A leucine on a helix of the target lies in the midst of this binding site, with a nanobody's alanine, arginine and tyrosine side chains gathered around it. The target is an NTF2 fold immunity protein domain-containing protein from Gammaproteobacteria, possibly just one domain of it. All structures here are modeled, and the effects on binding are estimates that no experiment has tested.

The target sequence: MMNTSSEPADVLLGFFSAMNKWEKGNYLPMREGGLEEQKKAQDEIDAIFLTFCTIRDRKIGRQASLHCGEPPEYDVDNQPIGSIETKGKKVVIYTEQLNRLKNKYRYTLHYKNDEWRIDKKERFSPVEDKWIKDSF

The starting nanobody: QVQLQESGGGLVQAGGSLRLSCVASGRTDGLPAFVWFRQAPGKERKFVAAIRGGDTYYAESVKGRFTISRDNAKNTVHLQMNSLKPEDTAVYYCHSLDPFTFDHYWGKGTQVTVSS

Computed backbone of the complex, before any changes:
């Protein structure tokens, strides 16, 4: 489907898929390589965020640390889209991981310039019984 | 799947101008963003400018001198480089992420040389 304005869920699933591929492709290079591999990983994740996310100075998370996991943190098969709440130019999408941790996340997306963009991620803290800021 | 090809590089004197083009071909439907990078000999590759939809972003070192633009009908991205300095000498690369395959695509680069 060609669409200059993808649906919010499609944007989020695309981000998960792009990040999954980024983590898999950069896991070994980041462990075994030097500055060139680090720069490649940085350039690639910056492009992912440019594509799917709002532009913000994110000082914490994978865009800042370049952490690549094995297994990857993001995996569309292990974090299905749950409920979706829409209010005007904002959408909140809830997910729950299918792994043993069963973390509950919610993602806020903004509509601007005919595009949906991921703005923030939150995790539910059972201990605090509230949603707290999380990093990508 | 997607091929990016840069053109428009060359030799120019300081203060001059060049216009780079990046033509996207193949399965290019809905490519949302394009990025120009540059790499001088012996140095790391650096961000220059990006365009996403109608939004543009620039490295501080090129603001006011470089302009990125996009012609969607021709699947082409341009980088207009004015007031060129010797420090702008580099190979310039075009880059995009395919939002359907999540592959990253790079052009082969085009050399820009600015003589003093």
């Amino acid at each position: 489907m060609m669409n200059t304005s993808s649906e919010p869920a499609d944007v989020l699933l695309g981000f998960f898929s792009a990040m999954n591929k980024w983590e898999k492709g950069n896991y070994l290079p980041m462990r075994e390589g030097g500055l060139e591999e680090q720069k490649k990983a940085q350039d690639e994740i910056d492009a992912i965020f440019l594509t799917f996310c709002t532009i913000r100075d994110r000082k914490i998370g994978r865009q800042a640390s370049l952490h690549c996991g094995e297994p990857p943190e993001y995996d569309v098969d292990n974090q299905p889209i749950g409920s979706i709440e829409t209010k005007g130019k904002k959408v909140v999408i809830y997910t729950e991981q299918l792994n043993r941790l069963k973390n509950k996340y919610r993602y806020t997306l903004h509509y601007k310039n005919d595009e949906w963009r991921i703005d923030k991620k939150e995790r539910f803290s059972p201990v605090e019984d509230k949603w707290i800021k999380d990093s990508f | 799947q997607v091929q990016l090809q840069e053109s428009g590089g060359g030799l120019v004197q300081a203060g001059g101008s060049l216009r780079l083009s990046c033509v996207a071909s193949g399965r290019t439907d809905g490519l949302p963003a394009f990025v120009w990078f540059r790499q001088a000999p012996g140095k790391e590759r650096k961000f220059v400018a990006a365009i996403r939809g109608g939004d543009t972003y620039y490295a501080e070192s090129v603001k006011g001198r470089f302009t990125i633009s996009r012609d969607n009908a021709k699947n082409t991205v341009h980088l207009q480089m004015n007031s060129l300095k010797p420090e702008d000498t580099a190979v310039y690369y075009c880059h995009s992420l395919d939002p359907f395959t999540f592959d990253h695509y790079w052009g082969k680069g085009t050399q820009v040389t600015v003589s003093s």

Numbering runs sequentially along each chain, with no antibody scheme. The leucine is the target's L50, and the nanobody meets it with A33 from CDR1 and A50, R52 and Y57 from CDR2. CDR3 lies across the target's helices, while framework residues F37, R45 and W106 meet the target's D43. Each candidate makes one or more substitutions in the template, the best nanobody so far.

On the first prediction, P32N+L97I would make binding much weaker. In the template, P32 of CDR1 rests against the target's T51, and L97 of CDR3 against I48 and T51. Asparagine gives up proline's rigidity, and isoleucine branches closer to the backbone than leucine. Either could upset the fit, but the candidate has no reliable docked structure to show which. The template stays.

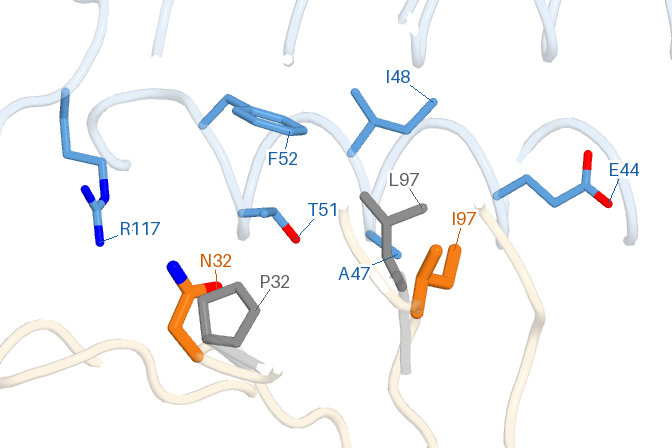
P32N+L97I near the target's I48 and T51, with old side chains in gray, new ones in orange and target residues in blue. Here and below, any dashes link polar atoms that lie close in one sampled model; the text follows the consensus of the predictions, so the two can differ.

In this binder, F102W reduces predicted binding. The CDR3 phenylalanine lies on a patch formed by the target's G14, S17, A18 and F52. Tryptophan keeps most of that footprint but loses S17. Small residues on a helix make a shallow surface, which may have trouble seating the larger ring system. F102 remains for now.

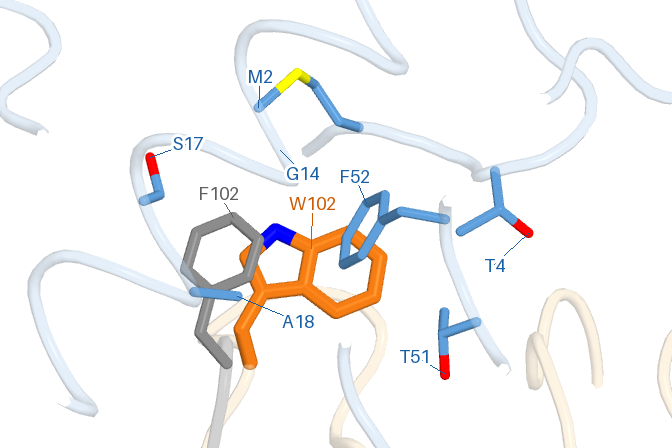
F102W beside the target's G14, S17, A18 and F52.

Due to R52N, the modeled interaction is severely undermined. R52 in CDR2 hydrogen bonds to the backbone of the target's L50 and C53, leans on L50 and R117, and forms a salt bridge with E115, despite the like charge of R117 nearby. Asparagine is short and neutral, so it probably cannot span these partners. No dependable binding arrangement emerges, and the substitution is dropped.

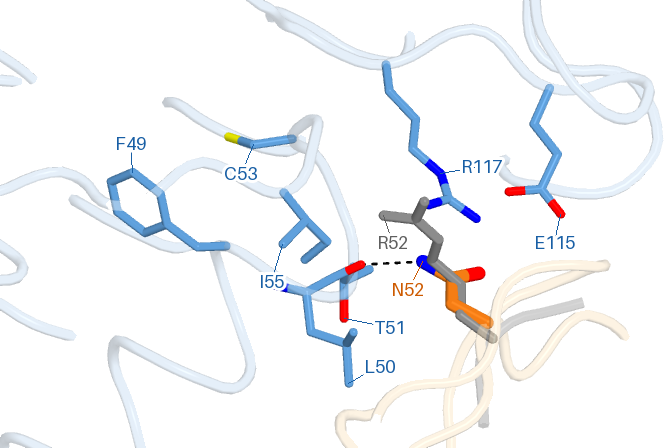
R52N among the target's L50, C53, E115 and R117.

On this prediction, F102L would make binding stronger. Leucine lets go of the target's G14 and F52 and keeps S17 and A18, while its backbone gains a hydrogen bond to K21. A smaller hydrophobic side chain may let CDR3 settle better against the helix, which would also fit the tryptophan result. This candidate becomes the template.

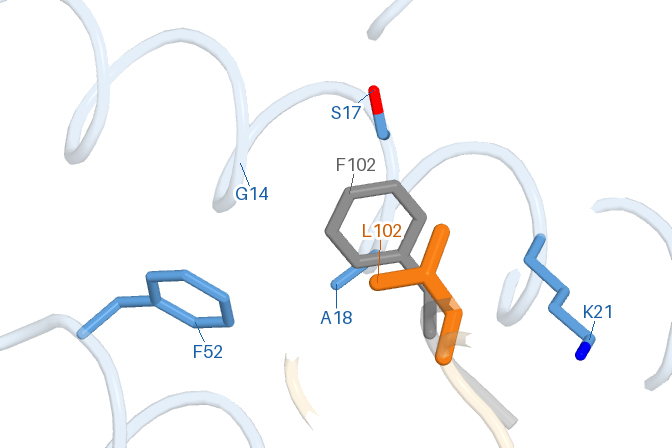
F102L with the target's G14, S17, A18, K21 and F52.

In this binder, L31F+L97R sharply reduces expected binding. L31 in CDR1 only grazes the target's M2, whereas L97 now nestles against A47, I48 and T51. Putting a charged arginine on that largely nonpolar surface is a plausible cost. However, the complex cannot be modeled with any certainty, and the bulkier F31 may share the blame. Neither is kept.

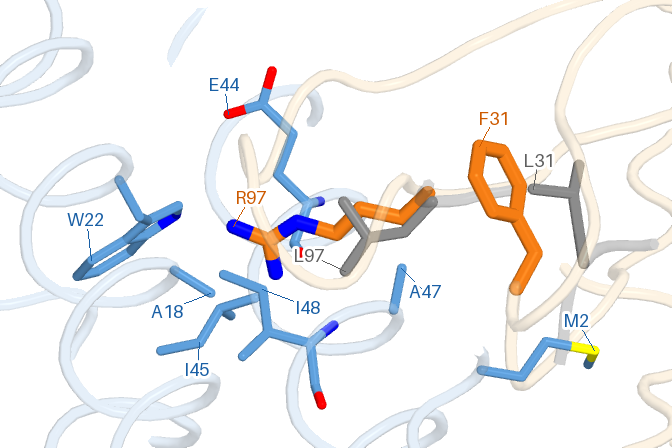
L31F+L97R laid onto the template's pose, with the target's M2, A47 and I48.

With R52N, now made in the L102 template, the predicted interaction is undermined, and this time there is a structure to inspect. N52 still touches the target's L50 and R117, hydrogen bonds to the L50 backbone, and uses its own backbone to bond with R117. The C53 hydrogen bond and the E115 salt bridge are gone. Removing the like-charge pairing with R117 apparently does not make up for them, so R52 stays.

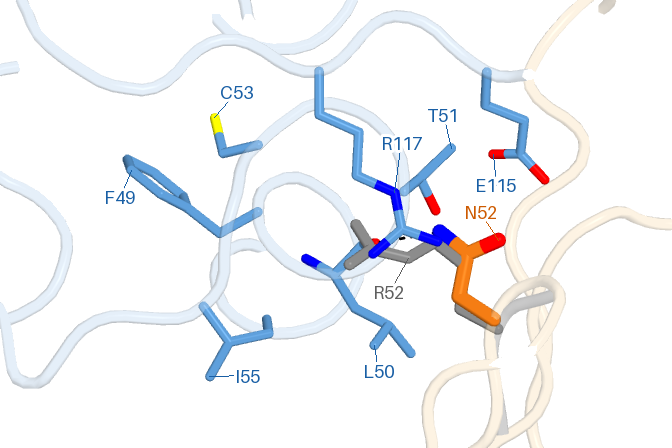
R52N in the L102 template, near the target's L50, C53, E115 and R117.

On this prediction, A50I+F100N would make binding far weaker. The nanobody's A50 sits directly against the target's L50, where isoleucine may simply be too large. F100 in CDR3 has no lasting contact with the target in this template, though a polar replacement could alter the loop. Without a trustworthy model of the complex, the two effects cannot be separated. The template is unchanged.

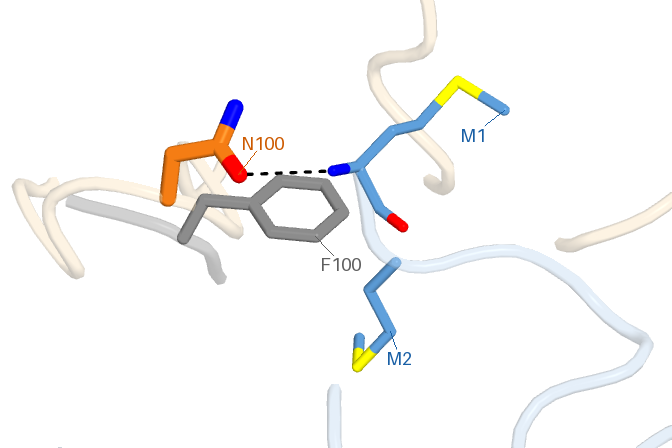
F100N near the target's M1 and M2.

In this binder, R52K+L102F greatly reduces computed binding, and the nanobody shifts on the target. Lysine keeps the salt bridge to the target's E115, but trades the hydrogen bonds to the L50 and C53 backbone for one to T51. The restored phenylalanine lands on K21, W22, E44 and I48, away from its original patch.

The shift brings the nanobody's P32 and P99 against the target's T51, and moves L97 from I48 to E44. The framework loses the F37 contact with D43 and the R45 backbone hydrogen bond to K39. Lysine may lack the branched head needed to hold CDR2 in place, but this candidate also reverses a favorable substitution, so the loss cannot be assigned to lysine alone. It is set aside.

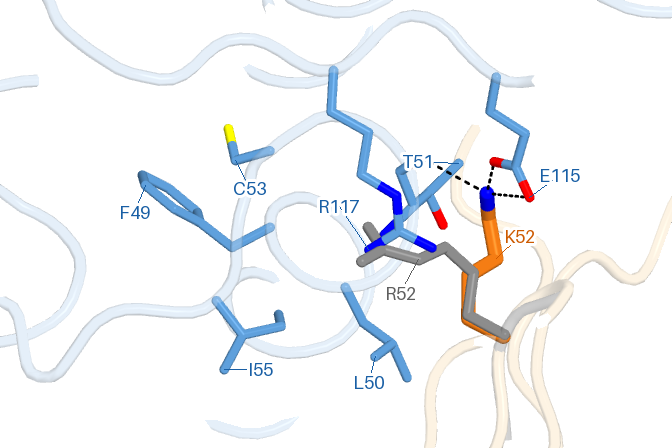
R52K among the target's L50, T51, C53, E115 and R117.

Due to R52Y, the predicted interaction is badly undermined, and no convincing docked structure appears. Tyrosine has length and a hydroxyl, but its stiff, neutral ring offers no salt bridge to the target's E115 and is unlikely to reproduce arginine's hydrogen bonds to the L50 and C53 backbone. R52 is retained.

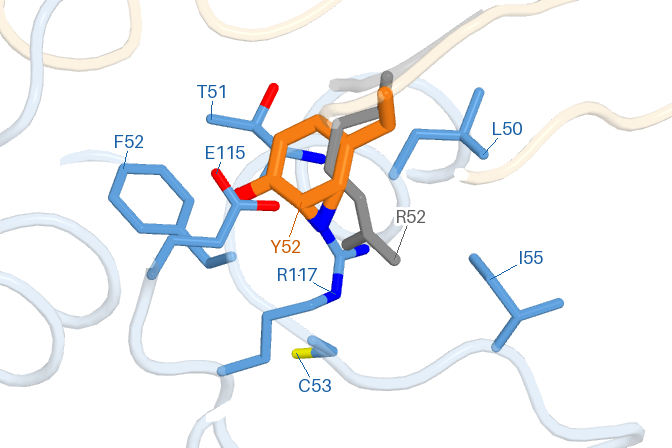
R52Y near the target's L50, C53, E115 and R117.

On this prediction, G30K would leave binding about the same. G30 in CDR1 only brushes the target's M2. Lysine reaches T4, and the nanobody's R52 picks up a hydrogen bond to the backbone of the target's T51. The target's N-terminal loop seems to have room for a long side chain without rewarding it, and the template keeps its glycine.

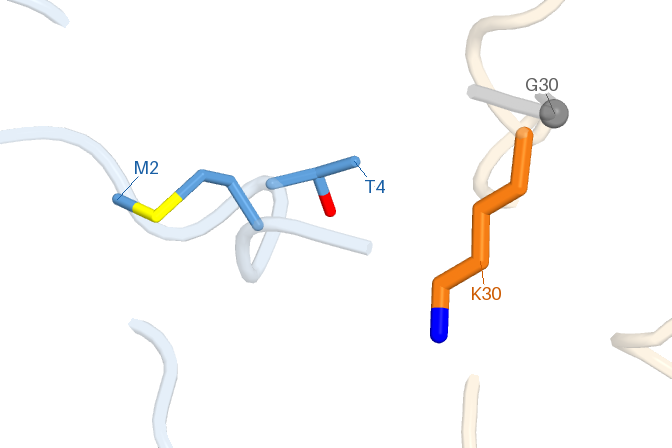
G30K beside the target's M2 and T4.

In this binder, L31V+P32W reduces modeled binding. V31 swaps a faint contact with the target's M2 for equally faint ones with N3, T4 and E115. W32, for all its size, finds no steady partner, where proline lightly met M2 and T51. The nanobody's R52 gains contact with T51. These small changes explain little, although losing proline may loosen CDR1. The pair is discarded.

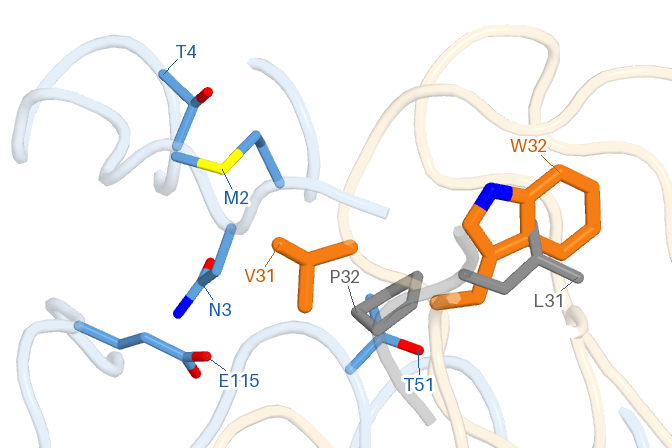
L31V+P32W with the target's M2, N3, T4, T51 and E115.

Due to P32V+L102M, the interaction is expected to weaken. V32 leaves the target's M2 and T51 and only skims E115. Methionine covers G14, S17, A18 and F52, just as the original phenylalanine did, and likewise lacks the backbone hydrogen bond to K21. This fits the idea that the bond matters more than a wider footprint, though the lost proline could also be responsible. The template stands.

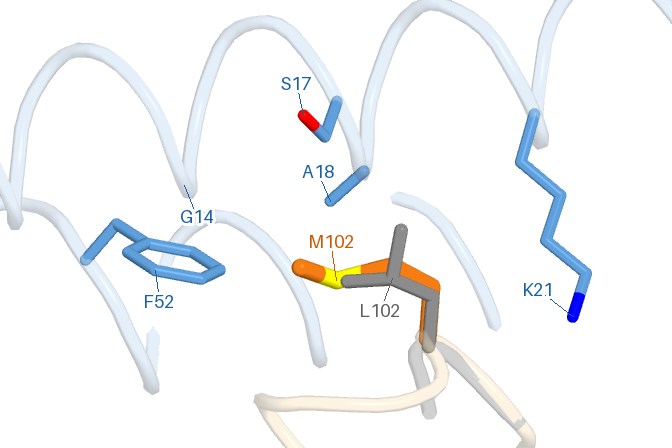
L102M with the target's G14, S17, A18, K21 and F52.

On this prediction, I51A would make binding weaker. Neither isoleucine nor alanine at this CDR2 position keeps contact with the target. Yet the neighboring A50 loses its hold on the target's L50, while P32 gains one on T51. I51 probably supports CDR2 from within the nanobody, so trimming it disturbs the residues that face outward. It stays in place.

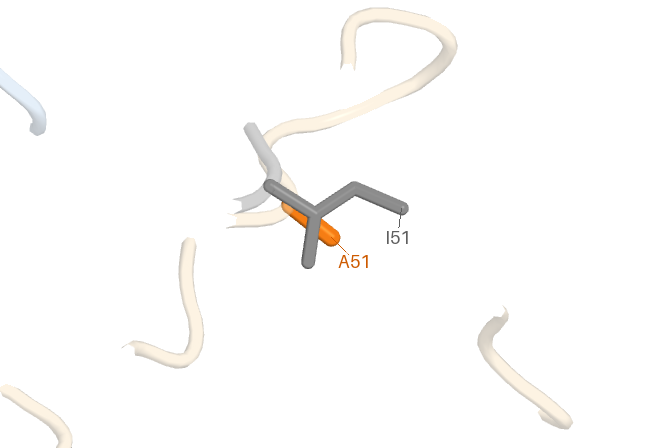
I51A, with no target residue close enough to be drawn.

In this binder, L31D+I51L strongly reduces predicted binding. L31 has only its glancing contact with the target's M2, and I51 has no stable one, so little is directly at stake. A charge in place of a hydrophobic CDR1 residue, or a differently branched support under CDR2, might distort the loops. The docking is too uncertain to tell, and neither substitution is carried forward.

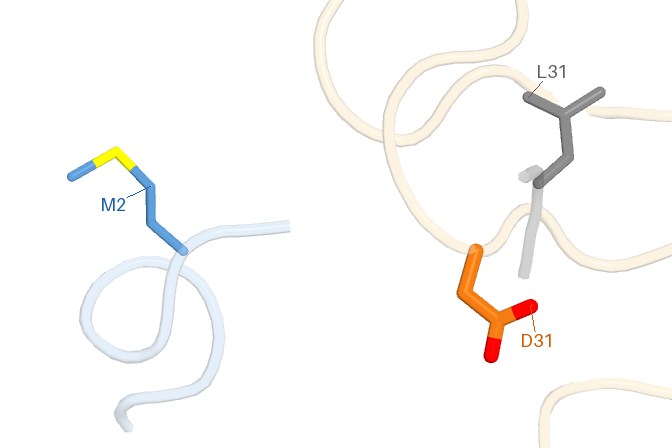
L31D near the target's M2.

Due to D29R+Y57A, the computed interaction is undermined. In CDR1, D29 hardly reaches the target's M2, and arginine finds no consistent partner. In CDR2, Y57 covers the target's L50 and I55, whereas alanine only grazes I55. P32 gains contact with T51, but uncovering those hydrophobic side chains is the likely larger effect, even if the pairing leaves that unproven. The template holds.

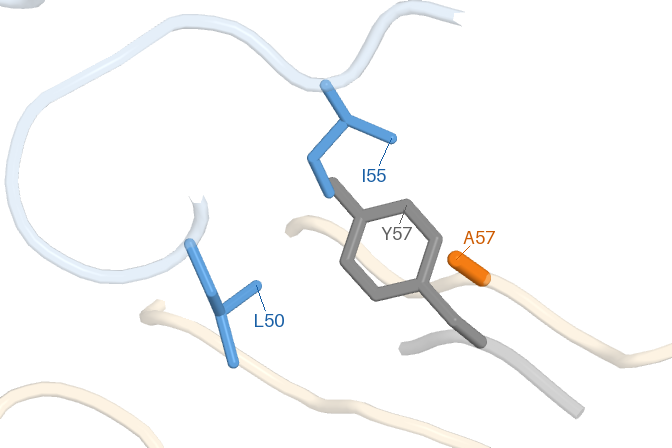
Y57A beside the target's L50 and I55.

On this prediction, L31E would make binding much weaker. Where leucine brushed the target's M2, glutamate sits close to the target's E115, bringing negative charges together near the R52 salt bridge. R52 gains contact with T51, but over in CDR3, L102 loses its backbone hydrogen bond to K21. Repulsion is a reasonable inference and might apply to the earlier aspartate too. Since every candidate replacing L31 has fared worse, leucine may also help shape CDR1. It is kept.

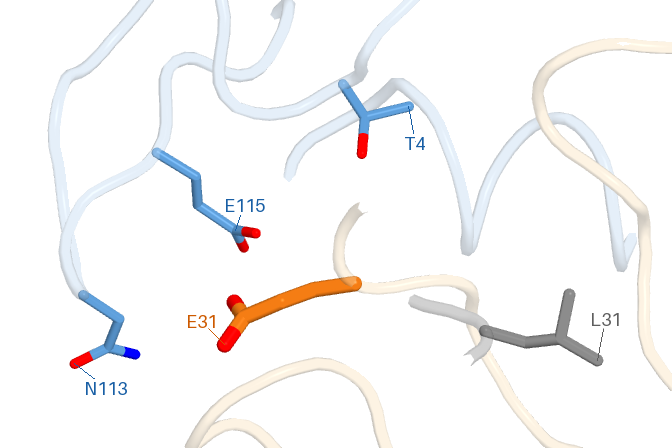
L31E near the target's T4, N113 and E115, with the template laid onto the new pose.

In this binder, D55H+F100M steeply reduces expected binding. D55 in CDR2 hydrogen bonds to the target's N113 and, in this template, forms a salt bridge with R117. Histidine removes a negative charge that may help R52 sit so close to the target's arginine. F100 has no regular target contact to lose, but with no credible model of the complex, its role remains open. Both original residues stay.

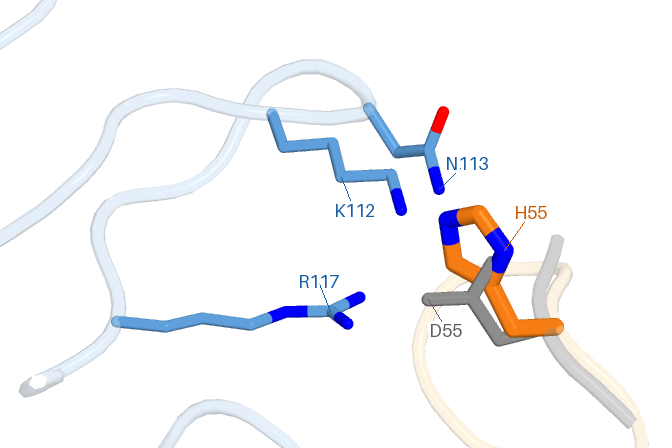
D55H laid onto the template's pose, with the target's K112, N113 and R117.

Due to G54E+P99R, the predicted interaction is reinforced. In CDR2, E54 merely brushes the target's N113, as glycine did. In CDR3, P99 only skimmed the target's T51 and F52, while arginine lies firmly against F52, an aromatic ring that suits its long chain and flat, charged head. P32 also settles onto T51, though that happens in weaker candidates too. R99 makes the more visible change, but neither substitution is tried alone, so they share the credit. This candidate becomes the template.

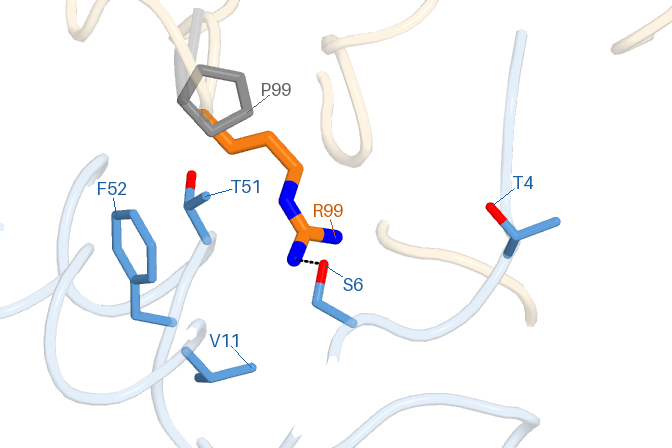
P99R with the target's T4, S6, T51 and F52.

The best design overall carries G54E+P99R+F102L. It is predicted to bind far better than the starting nanobody, and its interface is modeled with confidence.

Its sequence: QVQLQESGGGLVQAGGSLRLSCVASGRTDGLPAFVWFRQAPGKERKFVAAIRGEDTYYAESVKGRFTISRDNAKNTVHLQMNSLKPEDTAVYYCHSLDRFTLDHYWGKGTQVTVSS

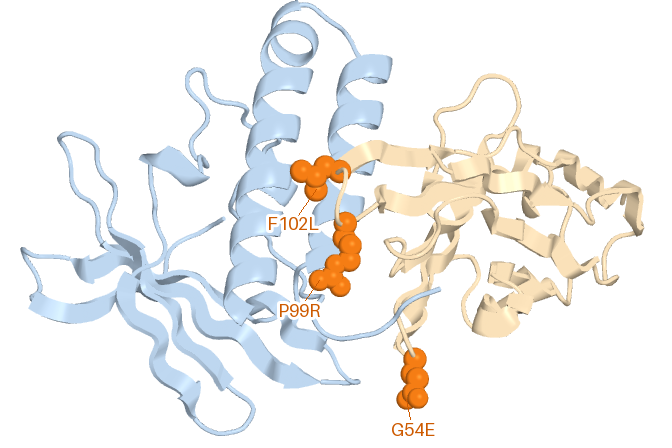
The whole final complex, with the target in pale blue, the nanobody in pale orange and the side chains changed by G54E+P99R+F102L as orange spheres.

For this target, the predictions favor a CDR2 that surrounds the target's L50 with both hydrophobic and polar partners. Arginine at binder position 52 has the clearest support, reaching the target's backbone and E115 together. Paired substitutions suggest keeping a small residue at 50, an acid at 55 for the target's N113 and R117, and an aromatic at 57 over L50 and I55. Isoleucine at 51 appears to brace the loop.

In CDR3, the models favor leucine at 102 on the target's S17 and A18, with its backbone bonded to K21, and leucine at 97 against A47, I48 and T51. Arginine at 99 suits the target's F52, at least alongside glutamate at 54. Binder contacts that persist but are never varied include A33 with L50, D103 with K21, H104 with E44, and F37 and R45 with D43.

The predictions argue against a neutral residue at binder position 52, a large ring at 102, a trimmed side chain at 51 and an acid at 31 near the target's E115. They also lean toward keeping proline at 32, though it is only ever replaced in pairs. Extra contacts alone earn little here, and a residue that scarcely meets the target can still be costly to change.